User: The target is a plasmid stabilization system protein from Alteromonadaceae.

Target sequence: MPVYRLTNAADEDLEKIIRYGIRHFGESSAIEFYEGLLSVLNAITNSPDQYPFAFTAHEKFQKAVYESYAVFFVQKPEYIEITRVLRKENYNQLLD

Starting antibody Fv, numbered sequentially along each chain: VH: EVQLQESGTELVKPGASVKISCKASGYTFPFYEMHWVKQRPEQGLEWIGYIKAVFGRLKYNEKFKVKATLTADQSSSTAYMQLNSLTSEDSAVYFCKRQVFYFLSYAYWGQGTTLTVSS VL: DIELTQSPSSLSASLGGKVTITCKASQDAGDDVGWYQHKPGKGPRLLIHYTDNLQPGIPSRFRGSGSGRDYSFSISNLEGGDIATYYCLQDRKPTTFGGGTKLEIK

In silico complex, binder last:
């Protein structure tokens, strides 16, 4: 059984990141970046409690950093939900 | 190294069902799209759909939405396609293909499974 | 869906010659067109992606071009190993393929 899943927003975030990588750095570099990001997702599922918490006015979530990006997630009873994957300059408005 | 090993050739009767397998190795199976493609000599290649197990994502070509059912078993790194209510139109070679989004250059293909539907 | 009309459906040519295959899309394909080689008993092999980008290890005698709705693929200095069926494809919602072109060499 998968130990995590993406929201629609996170899936769209990933697609944008990959398209950007292909356009600006080429397919080989974009694949390497994507595989590194997947490794971070694996690390989250193995030890989710090691990651710092973050809050908005309405939600509690956790953050893992990879390169210039942050992976935002929440722990659910049976899986880890990846809610957003955002570049650092794009997520400061999300946090308190 | 990425390898996709499909199940062997199938000979089946009309009206039956068949389940074709694609065993993957050399990569983190649940994180990549596994696509299925139908090839007939005179009709060329047709895309059936894909599954990405870790993200709970399934997509089908509307033409195949009733005919095909895509599943995956993460513990065995195996993708499956079940074809129902077989007719002679389902006789074809079926390929599995691993792909990452728009990275066509990183697509890997299985060897193909030949399905023959005859009485 | 974007339909691809590939022509011709078959070709016969001489060793050392050149062939050209065309692929017309029903709507703008955004340069997301690739070309595959398929030989019996083997999986399809990607030759060109993004219209004109050669895959690593593919000889430069294979070429792609085009934009919008009109795409071309050519093979120069034909060799016996080029006997195959060639397909165009596009990967913009959902993936679709051209009808294929069977190449024979005399």

Expert: All structures and outcomes here are computed predictions, not measurements.

User: With H: and L: marking the antibody's heavy and light chains and target residues unprefixed, what does H: phenylalanine 103 to alanine do?

Expert: Predicted binding is essentially unchanged. The CDR-H3 ring lies against Ile18, Ile22, Ala30 and Ile31, whereas alanine touches only Glu27. New salt bridges, from H:Lys52 to Asp11 and L:Lys93 to Glu15, may offset the lost packing. The starting design remains the incumbent.

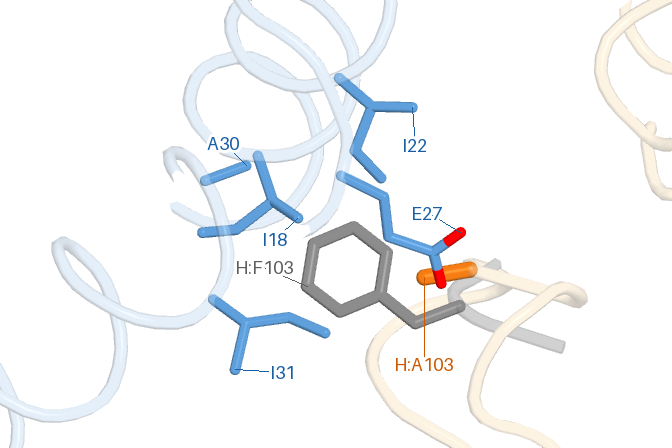
H: phenylalanine 103 to alanine near Ile18, Ile22, Glu27 and Ile31, with the old side chain gray, the new one orange and target residues blue. Here and below, any dashes link polar atoms that lie close in one sampled model; the text goes by what most predictions agree on, which may be fewer bonds.

User: What about H: phenylalanine 31 to tyrosine?

Expert: It scores level with the incumbent and is not kept. This CDR-H1 residue retains Leu38 but trades Tyr4 for packing on Glu35 and a backbone hydrogen bond with Tyr34. Either aromatic ring seems to suit the site.

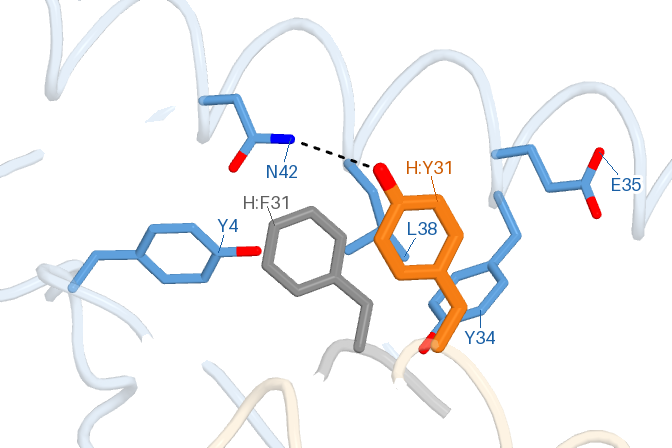
H: phenylalanine 31 to tyrosine, with Tyr4, Tyr34, Glu35 and Leu38.

User: Next is L: tyrosine 50 to aspartate.

Expert: Predicted affinity stays about the same, so the incumbent stands. Packing on Ile22 gives way to a negative charge near Glu27, and L:His49 loses its hydrogen bond to that glutamate. Both look unfavorable, so the contacts do not explain the tolerance.

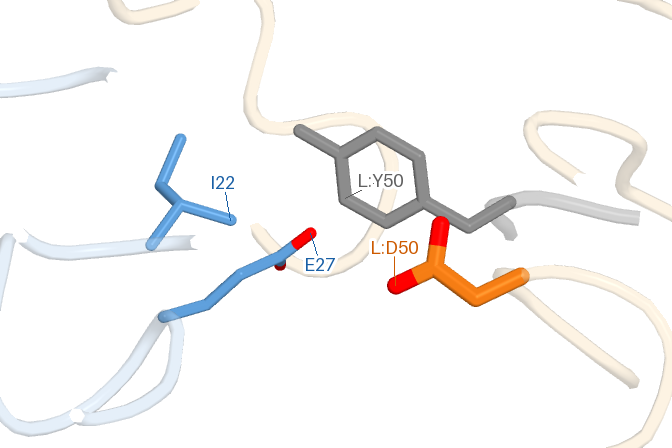
L: tyrosine 50 to aspartate, beside Ile22 and Glu27.

User: How does H: tyrosine 102 to serine fare?

Expert: There is little change in predicted binding, and tyrosine stays. It hydrogen-bonds to Glu15 and rests against Glu15 and Arg19, while serine makes no lasting contact. Those interactions appear dispensable here.

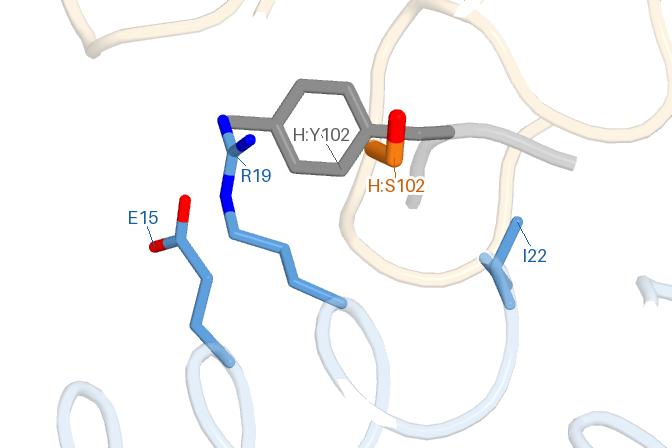
H: tyrosine 102 to serine, with Glu15, Arg19 and Ile22.

User: And H: valine 100 to phenylalanine?

Expert: This edit is predicted to improve binding, and the design becomes the incumbent. Valine reaches only Ile31 and Tyr34; phenylalanine also covers Ile18, Ile22 and Ala30. The larger ring probably fills this hydrophobic patch between target helices more fully. It takes over Ile18 and Ile22 from H:Phe103, while H:Phe55 gains Leu14 and Tyr34.

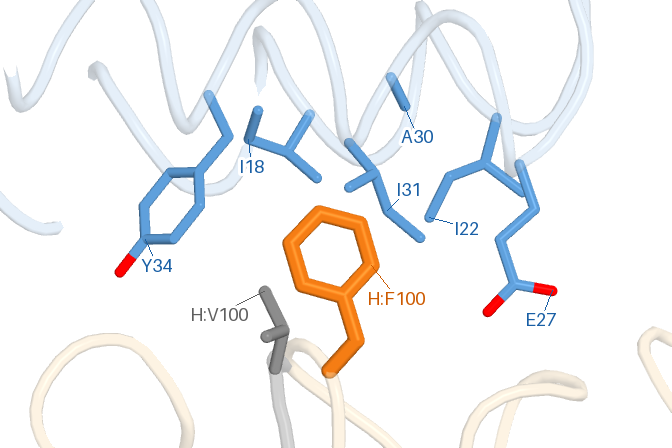
H: valine 100 to phenylalanine, among Ile18, Ile22, Ala30, Ile31 and Tyr34.

User: What follows from H: tyrosine 32 to arginine?

Expert: Predicted binding is sharply reduced, and the edit is dropped. Tyrosine hydrogen-bonds to Glu35. Arginine might seem a natural partner for that acid, but the complex can no longer be modelled reliably, so no contacts explain the loss. The ring's shape may matter more than charge pairing.

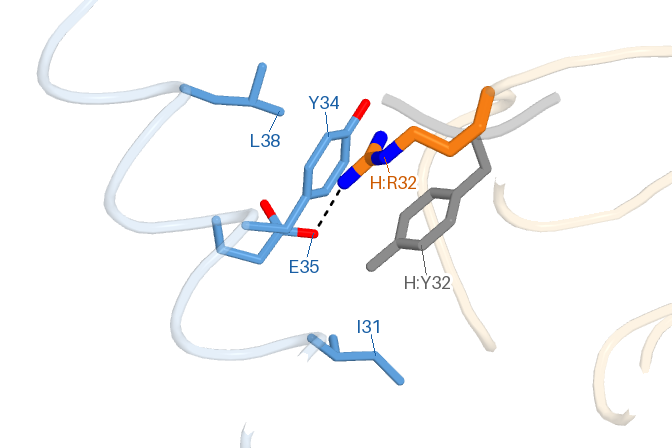
H: tyrosine 32 to arginine, near Ile31, Tyr34, Glu35 and Leu38.

User: What happens with H: phenylalanine 101 to isoleucine?

Expert: The design scores far below the incumbent and is set aside. Phenylalanine nestles against Leu14, Glu15, Ile18 and Tyr34, while the isoleucine version has no dependable placement on the target. Hydrophobicity alone seems insufficient here.

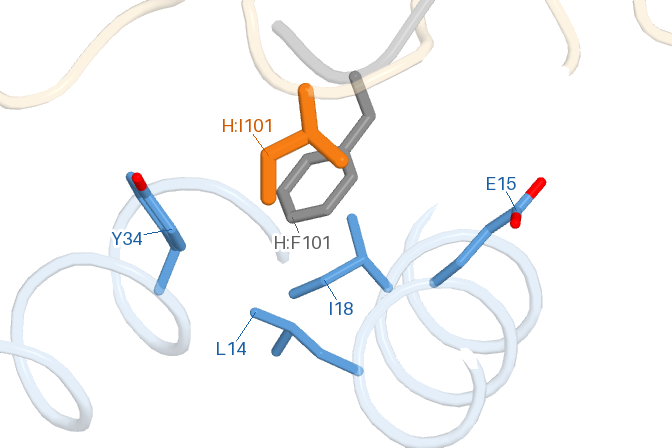
H: phenylalanine 101 to isoleucine, with Leu14, Glu15, Ile18 and Tyr34.

User: How about H: leucine 104 to arginine?

Expert: Predicted affinity is much lower, so leucine stays. It touches Ile22, whereas arginine finds no stable partner, and the backbone hydrogen bond between L:Asp91 and Arg19 disappears. A charge beside the hydrophobic patch may be costly or may disturb the loop. New contacts elsewhere, including H:Phe55 on Leu41, do not compensate.

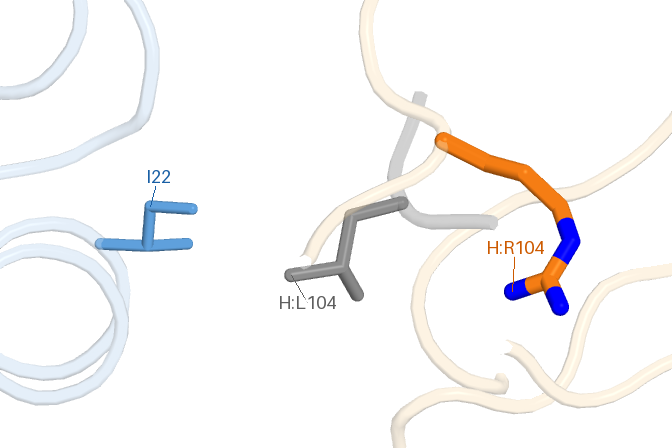
H: leucine 104 to arginine, next to Ile22.

User: What does H: phenylalanine 103 to serine give?

Expert: Predicted binding is improved, making this the new incumbent. With H:Phe100 covering the patch, the ring at 103 has no consistent target contact. Serine sits against Glu27 and hydrogen-bonds to it. Swapping an idle ring for a small polar partner plausibly explains the gain, even though L:Arg92 now lies near the like-charged Arg19.

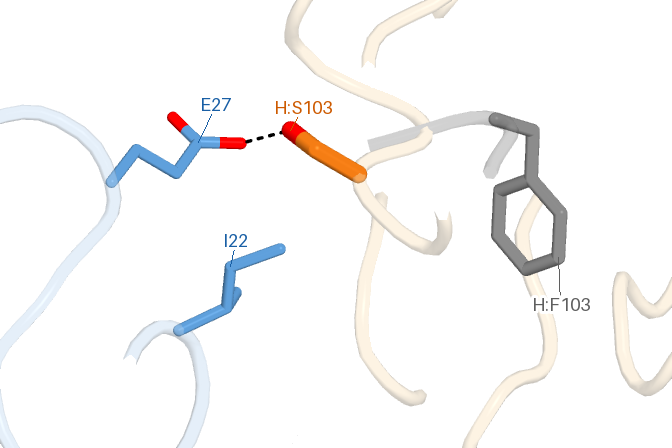
H: phenylalanine 103 to serine near Ile22 and Glu27, with the old binder laid onto the new pose.

User: And L: glycine 30 to aspartate?

Expert: It scores about even with the incumbent, which keeps glycine. A backbone hydrogen bond with Arg23 is replaced by salt bridges to Arg19 and Arg23. However, L:Asp32 loses its bridge to Arg23, so the acids may simply compete for a partner.

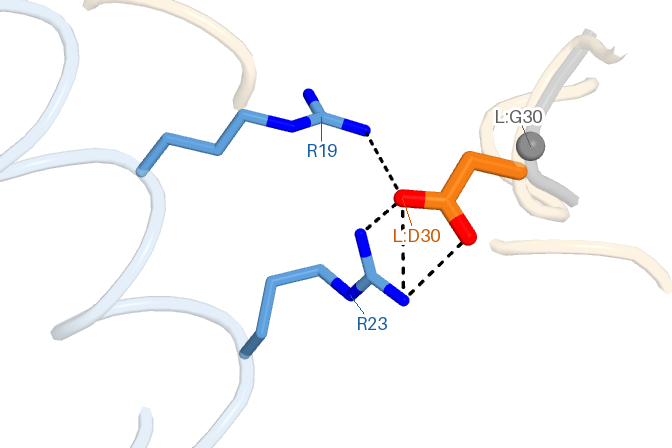
L: glycine 30 to aspartate, with Arg19 and Arg23.

User: What comes of H: threonine 28 to lysine?

Expert: Predicted binding is effectively unchanged, and the edit is not carried forward. Threonine has no persistent target contact, while lysine forms a salt bridge with Glu35. Such a pair at the rim may barely repay the cost of shedding water and restraining a flexible side chain.

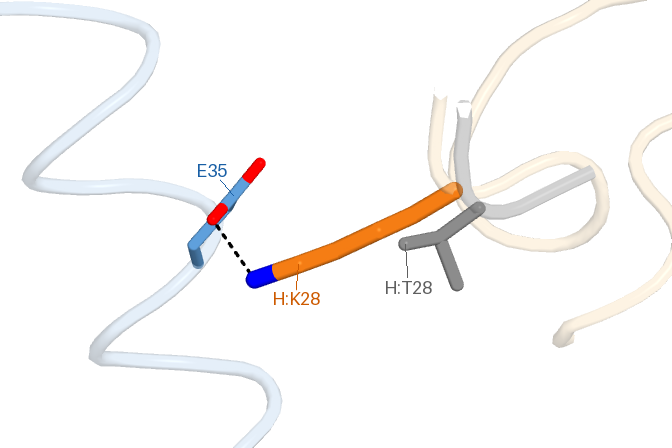
H: threonine 28 to lysine, beside Glu35.

User: How does H: phenylalanine 101 to leucine turn out?

Expert: The edit is predicted to impair binding severely and is discarded. Leucine keeps Ile18 and Tyr34 but loses Leu14 and Glu15, and new polar contacts to Asp11 from H:Lys52 and H:Tyr102 do not make up for it. Together with isoleucine, this suggests the site needs the ring's breadth and flat shape.

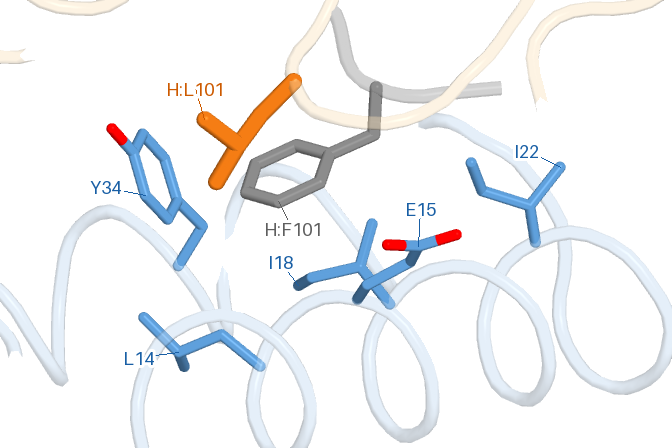
H: phenylalanine 101 to leucine, among Leu14, Glu15, Ile18 and Tyr34.

User: What about L: aspartate 32 to glutamate?

Expert: Predicted affinity holds roughly steady, and aspartate remains. It forms salt bridges with Arg19 and Arg23, while the longer glutamate retains only Arg19. Keeping a negative charge here appears to be enough.

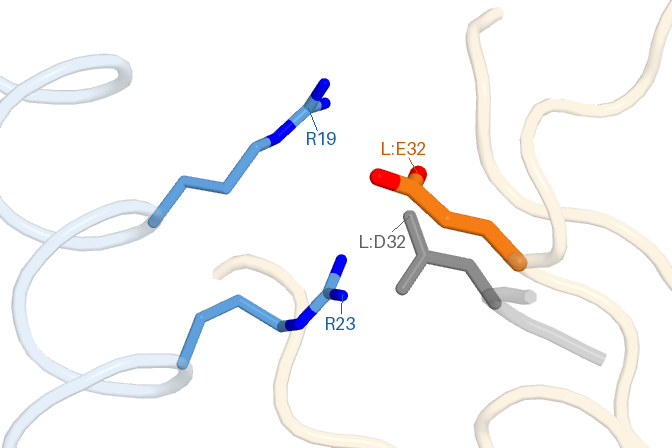
L: aspartate 32 to glutamate, with Arg19 and Arg23.

User: And L: aspartate 32 to lysine?

Expert: This design scores far below the incumbent and is not adopted. The salt bridges give way to a positive charge near Arg19, and H:Arg57 also loses its bridge to Asp11. Since glutamate is tolerated, the charge reversal is the likely cause.

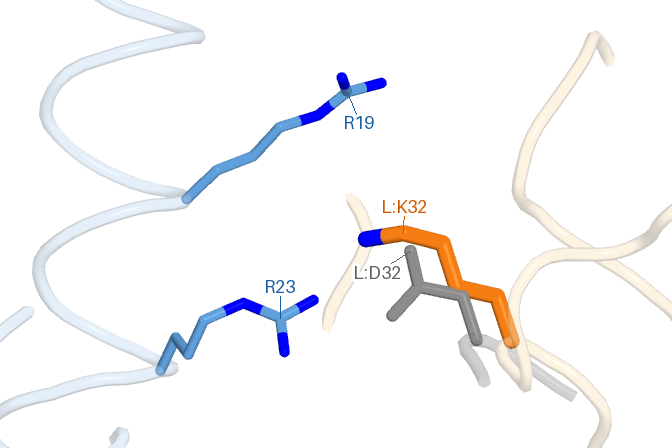
L: aspartate 32 to lysine, near Arg19 and Arg23.

User: What does H: arginine 57 to lysine do?

Expert: Predicted binding is about the same, so the incumbent holds. This CDR-H2 arginine hydrogen-bonds to Asn8 and the Leu6 backbone, leans on Leu6 and Asp11, and forms a salt bridge with Asp11. Lysine keeps only the Asn8 bond, suggesting the rest of that network adds little.

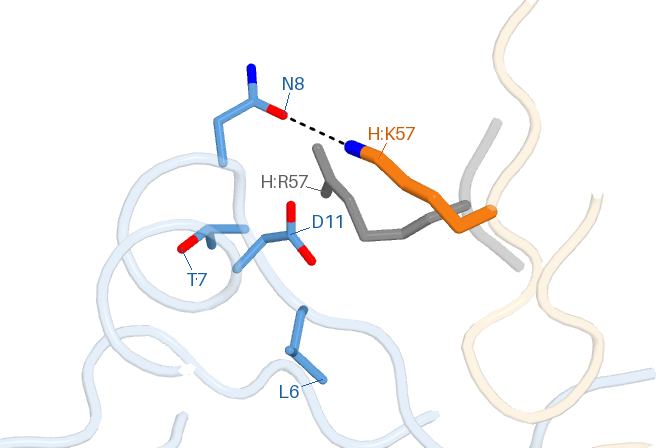
H: arginine 57 to lysine, with Leu6, Thr7, Asn8 and Asp11.

User: Which design is best overall, and what does this target want?

Expert: The best carries H: valine 100 to phenylalanine and H: phenylalanine 103 to serine. Its predicted binding is greatly improved over the start, though the modelled interface is only moderately certain.

Final sequence: VH: EVQLQESGTELVKPGASVKISCKASGYTFPFYEMHWVKQRPEQGLEWIGYIKAVFGRLKYNEKFKVKATLTADQSSSTAYMQLNSLTSEDSAVYFCKRQFFYSLSYAYWGQGTTLTVSS VL: DIELTQSPSSLSASLGGKVTITCKASQDAGDDVGWYQHKPGKGPRLLIHYTDNLQPGIPSRFRGSGSGRDYSFSISNLEGGDIATYYCLQDRKPTTFGGGTKLEIK

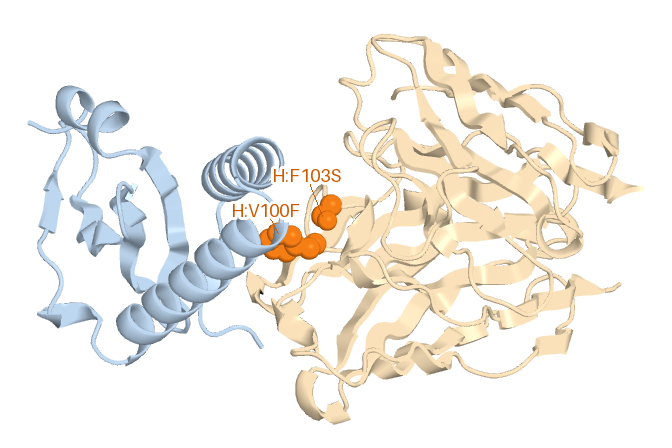
The whole final complex, with the target pale blue, the binder pale orange and side chains that differ from the start as orange spheres.

The predictions favor an aromatic core: H:Phe100 over Ile18, Ile22, Ala30, Ile31 and Tyr34, and H:Phe101 against Leu14, Glu15, Ile18 and Tyr34. H:Phe55 extends that packing toward Tyr4, Leu6, Leu38 and Leu41, though no edit tests it. Around the core, they favor H:Tyr32 at Glu35, H:Leu104, an acid at L:32 facing Arg19 and Arg23, and, with H:Phe100 in place, a small polar serine at H:103 for Glu27.

They disfavor isoleucine or leucine at H:101, arginine at H:32 or H:104, and lysine at L:32. H:31, H:57, H:102 and L:50 tolerate the replacements tried, while extra salt bridges from H:28 or L:30 bring no predicted gain.